User: A lone tyrosine sits among the site's residues on this target, a bacterial Nudix hydrolase domain-containing protein. How does a 63-residue minibinder meet that site?

Target: MRHRVCAALIEEEQILMVELHTPSRTFWTLPGGGVENGETKEQAVVREVLEETHLHVTIERQLYEISINKGTETCFLVQRVANSAAPRLGIDPELPFDQQELRAVRFRPLKDLQDDPQIARLFTLL

Starting binder: GEIDFSFKARGRSFTFEDVVRQVARERGLSPDEVARAFERAVASGDESYKSVMLRAALRLLFQ

Model: That tyrosine, Y64, lies on a target strand. The binder's first strand pairs with it, with D4, S6 and K8 making backbone hydrogen bonds to target N69, S67 and E65. Binder F5, F7 and A9 cover target Y64, I66 and I68, while the binder's third helix reaches across to the target helix carrying R121, T124 and L125. All structures and mutation effects here are computed, not measured. Each mutant is compared with the template, the best design so far.

User: Should L54->F in the binder be avoided?

Model: No, it greatly boosts predicted binding, and this mutant becomes the template. On the third helix, L54 rests against target I66 and R121. Phenylalanine keeps both and also reaches Y64, probably filling the space between the target's strand and helix more fully.

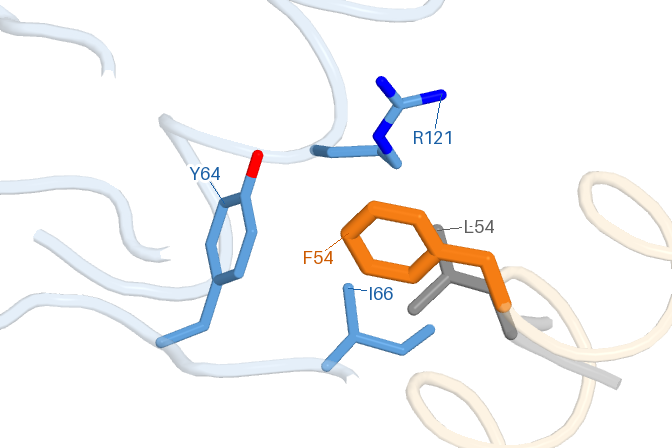
L54->F near target Y64, I66 and R121, with the old side chain gray, the new one orange and target residues blue. Dashes in these pictures mark polar contacts in a single prediction; the text goes by what most predictions agree on, which may be fewer bonds.

User: Is binding lower or higher after L58->W with F62->Y?

Model: Lower, as predicted, so the template stays. On the third helix, W58 adds target Y64 to R121 and L125, while Y62 keeps T124 but loses L125. Binder Y49 and M53 gain contacts, but F7 and F54 both lose target Y64. Tryptophan may crowd them out, though the two mutations' effects cannot be separated.

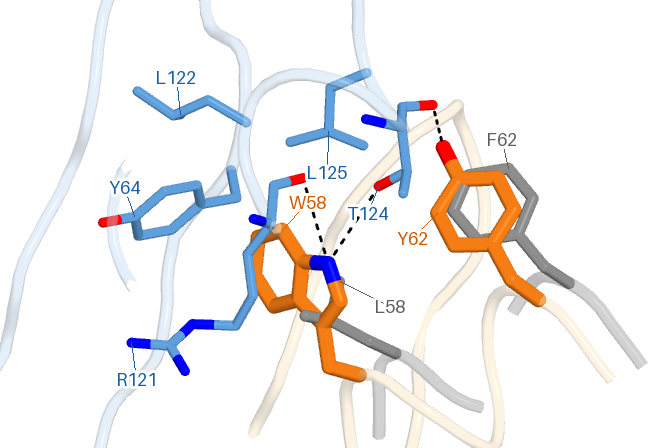
L58->W and F62->Y near target Y64, R121, T124 and L125.

User: Would V42->D compromise the binder's hold?

Model: Unlikely; the modelled hold stays about the same. On the second helix, V42 only grazes target N69, whereas aspartate hydrogen-bonds to it, perhaps merely replacing a bond to water. The template is unchanged.

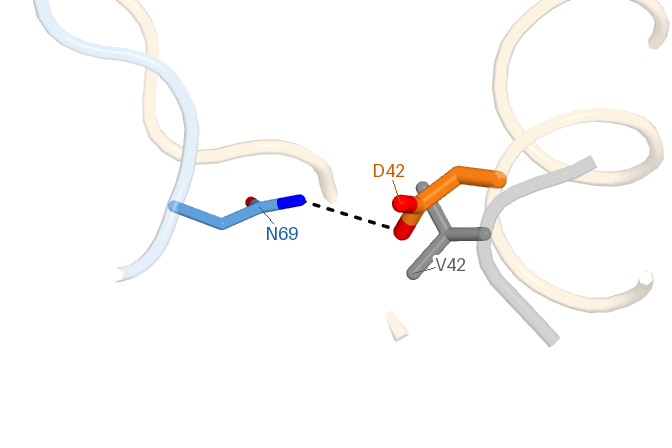
V42->D beside target N69.

User: R10->Q: keep or toss?

Model: Toss; predicted binding worsens. Binder R10, in a loop, leans on target L125 and hydrogen-bonds to the backbone of L126. Glutamine, shorter and uncharged, retains only the L125 contact.

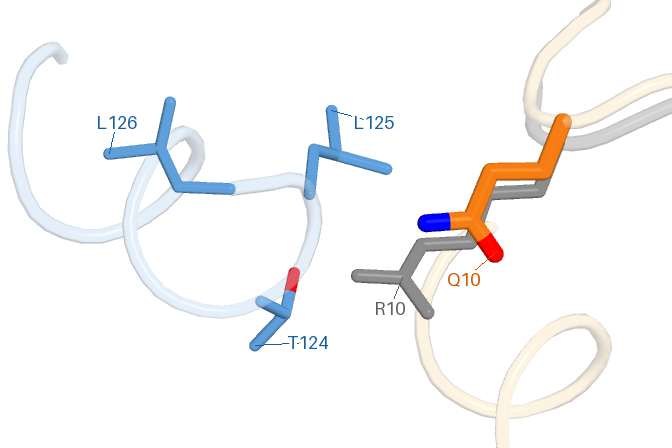
R10->Q near target T124, L125 and L126.

User: Does R10->W make the association less stable?

Model: Yes, far less stable in the prediction. Tryptophan touches target L125 and bonds to its backbone instead of that of L126, while binder F62 loses L125. The bulky ring may fit poorly here.

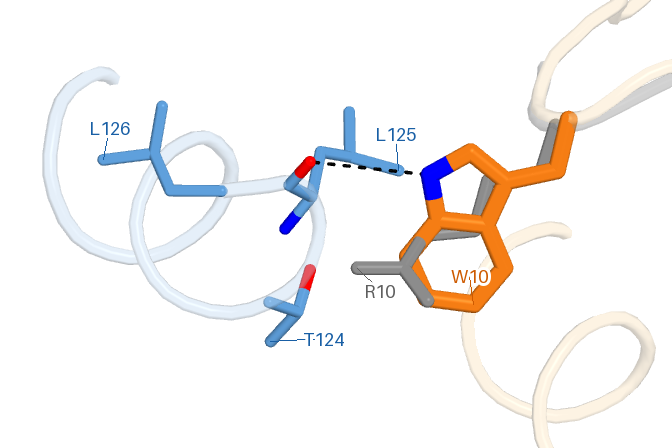
R10->W near target T124, L125 and L126.

User: Could R10->G boost binding?

Model: No, it is expected to reduce binding sharply. Glycine has no side chain to reach target L125 or L126 and makes no lasting contact. The template keeps R10.

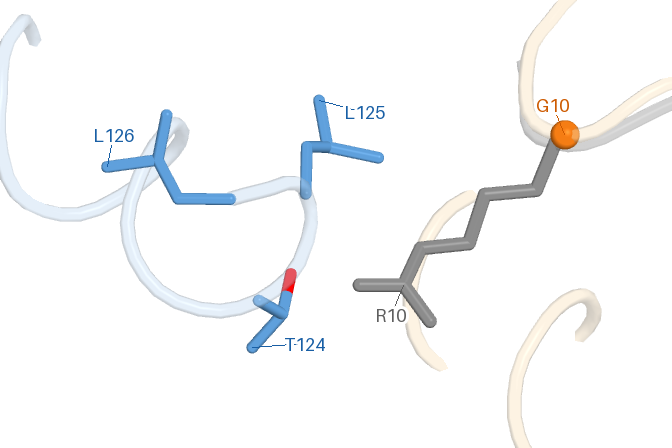
R10->G near target T124, L125 and L126.

User: Should F62->Q be avoided?

Model: No, it improves predicted binding and joins F54 in the template. Near the end of the third helix, F62 touches target T124 and L125, while glutamine touches only T124. These contacts don't explain the gain, though a polar group may suit the interface's edge.

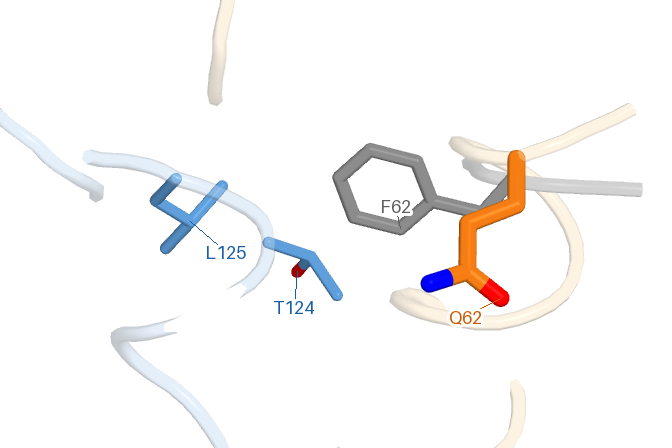
F62->Q beside target T124 and L125.

User: Is binding lower or higher after F7->Y?

Model: Lower, by the prediction. Either ring on the binder's strand lies against target Y64 and I66, but with tyrosine, binder R10 loses its bond to the L126 backbone. Accommodating the hydroxyl may shift the local fit.

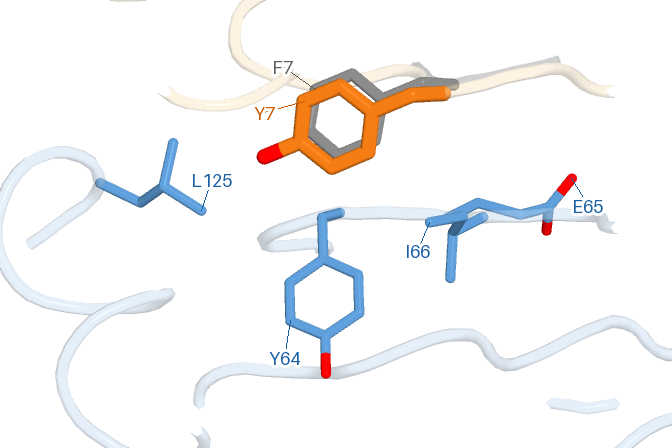
F7->Y near target Y64, E65, I66 and L125.

User: Would F7->M compromise the hold?

Model: Yes, the computed hold weakens. Methionine keeps target I66 but loses Y64, suggesting that a flexible hydrophobic chain cannot replace the flat ring.

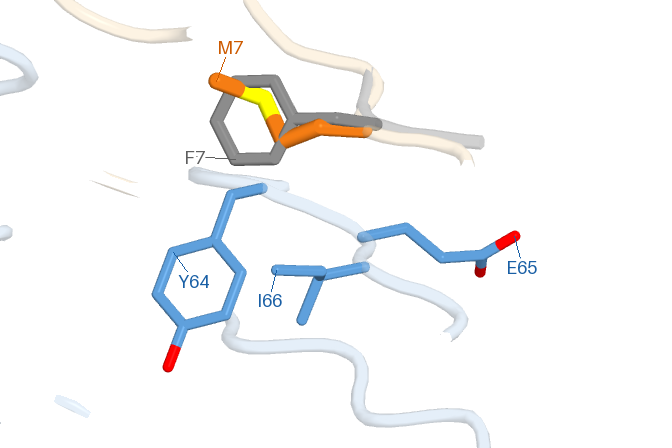
F7->M near target Y64, E65 and I66.

User: F7->H: keep or toss?

Model: Toss; predicted binding is far worse. Histidine holds neither target Y64 nor I66, and the binder sits differently. A smaller, more polar ring seems ill suited to this hydrophobic patch, and F7 stays.

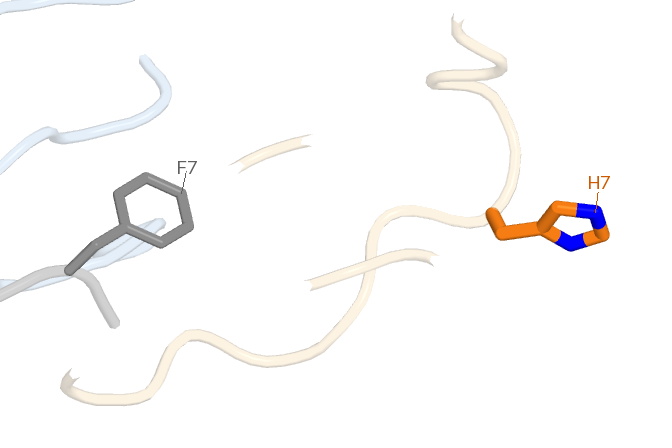
F7->H, with the old binder laid onto the new pose.

User: Does R10->K make the association less stable?

Model: No, modelled stability is about the same. In this template, arginine bonds to the backbones of target T124 and L126 and lies against L125. Lysine keeps all but the L126 bond, so a long, positive side chain may matter more than that particular bond. The template retains arginine.

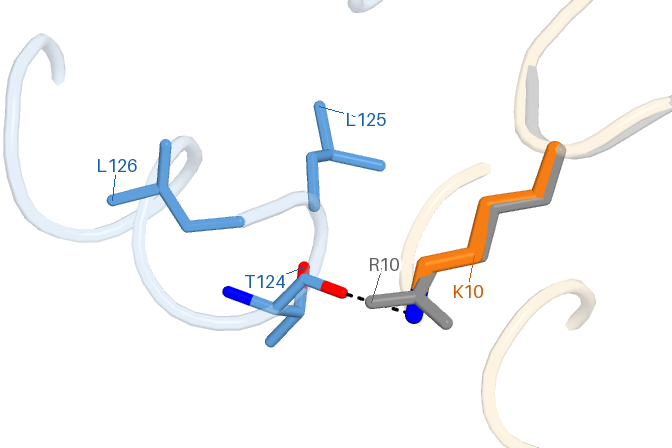
R10->K near target T124, L125 and L126.

User: Could V42->D together with R55->D boost binding?

Model: Yes, predicted binding rises, and both enter the template. D42 again hydrogen-bonds to target N69. On the third helix, R55 has no stable partner, whereas D55 forms a salt bridge with target R121. Since V42->D alone is neutral on an earlier template, the charge reversal is the likelier cause.

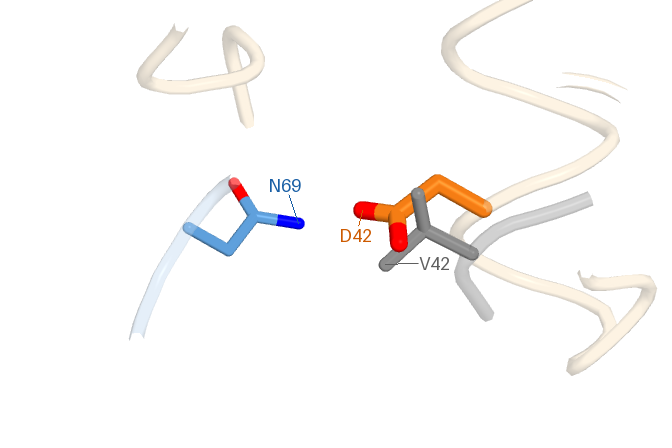
V42->D, one of the two mutations, beside target N69.

User: Should D4->L be avoided?

Model: Not necessarily; it is predicted to be neutral. This loop residue bonds to target N69 through its backbone, which leucine does equally well. The template keeps D4.

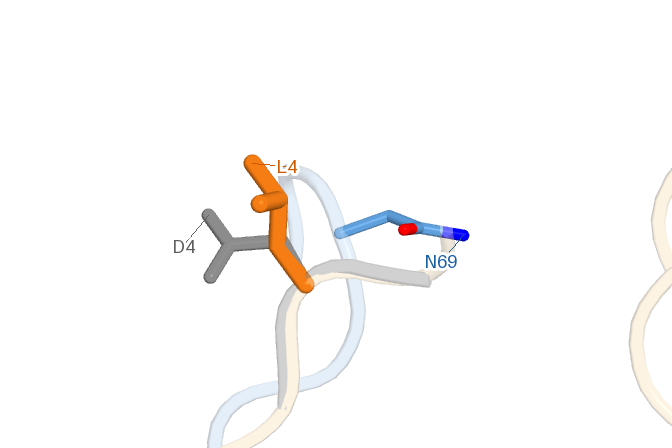
D4->L beside target N69.

User: Is binding lower or higher after D42->A?

Model: Neither; computed binding is essentially the same. Alanine gives up the hydrogen bond to target N69, which points to D55 as the source of the pair's gain. D42 remains in the template.

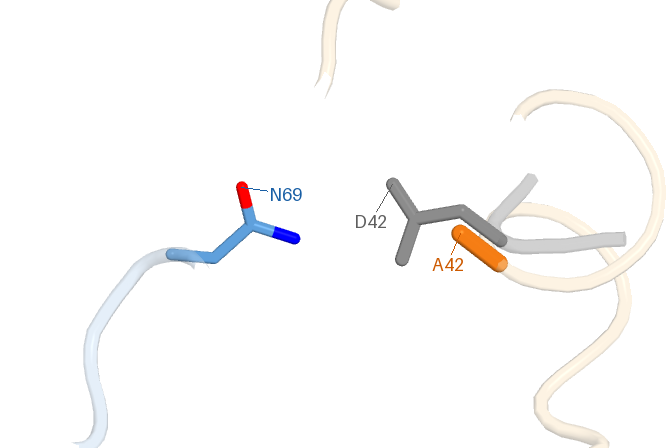
D42->A beside target N69.

User: Would K50->R compromise the hold?

Model: Unlikely; the hold is expected to stay level. Both side chains lie against target I68 from the third helix, presumably using their similar hydrocarbon stems. K50 stays.

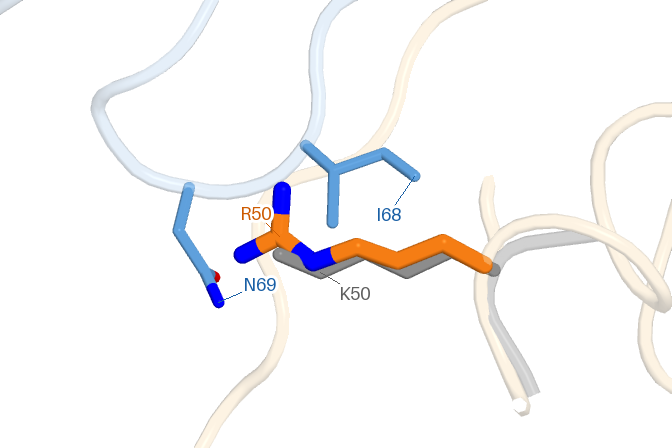
K50->R near target I68 and N69.

User: S51->Q: keep or toss?

Model: Either; predicted binding hardly changes. Serine on the third helix just brushes target R121, and the longer glutamine hydrogen-bonds to it. An added polar contact need not repay the cost of shedding water, and the template keeps S51.

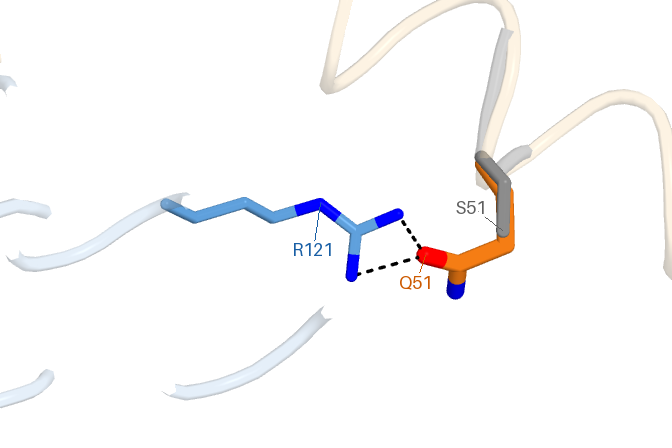
S51->Q beside target R121.

User: Does L58->F make the association less stable?

Model: Yes, it is predicted to be less stable, so L58 stays. Phenylalanine keeps leucine's contacts with target R121 and L125 and adds Y64, so the contacts alone don't explain the drop. Together with the mutant containing W58, it suggests limited room for a ring.

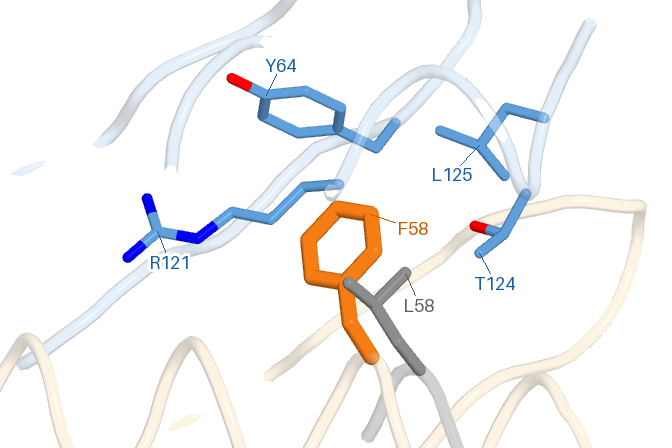
L58->F near target Y64, R121, T124 and L125.

User: Which design ranks best overall?

Model: The one carrying V42->D, L54->F, R55->D and F62->Q. Its predicted binding is far better than the starting binder's, and its interface is modelled with confidence.

Final binder: GEIDFSFKARGRSFTFEDVVRQVARERGLSPDEVARAFERADASGDESYKSVMFDAALRLLQQ

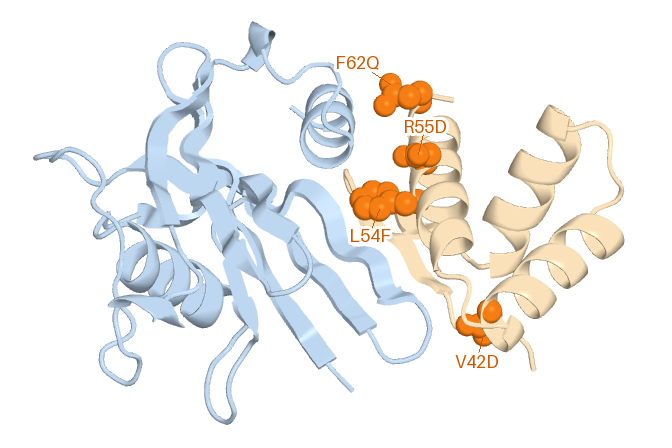
The final complex, with the target pale blue, the binder pale orange and side chains that differ from the start as orange spheres.

User: What does this target want from a binder?

Model: The predictions favor a strand paired backbone to backbone with target E65 through N69, and hydrophobic cover for Y64, I66 and I68. Phenylalanine is preferred at binder positions 7 and 54, both meeting Y64 and I66, while binder F5, Y49 and K50 cover I68.

Along the target's helix, they favor aspartate at binder position 55 opposite R121, leucine at 58, and arginine or lysine at 10 to reach the backbone around T124. Glutamine suits position 62, where it bonds to the T124 backbone in the final design.

Binder positions 4, 42, 50 and 51 tolerate the mutations tried, and extra hydrogen bonds from 42 or 51 bring no clear predicted gain. The predictions argue against tyrosine, methionine or histidine at 7, uncharged residues at 10, and aromatic rings at 58.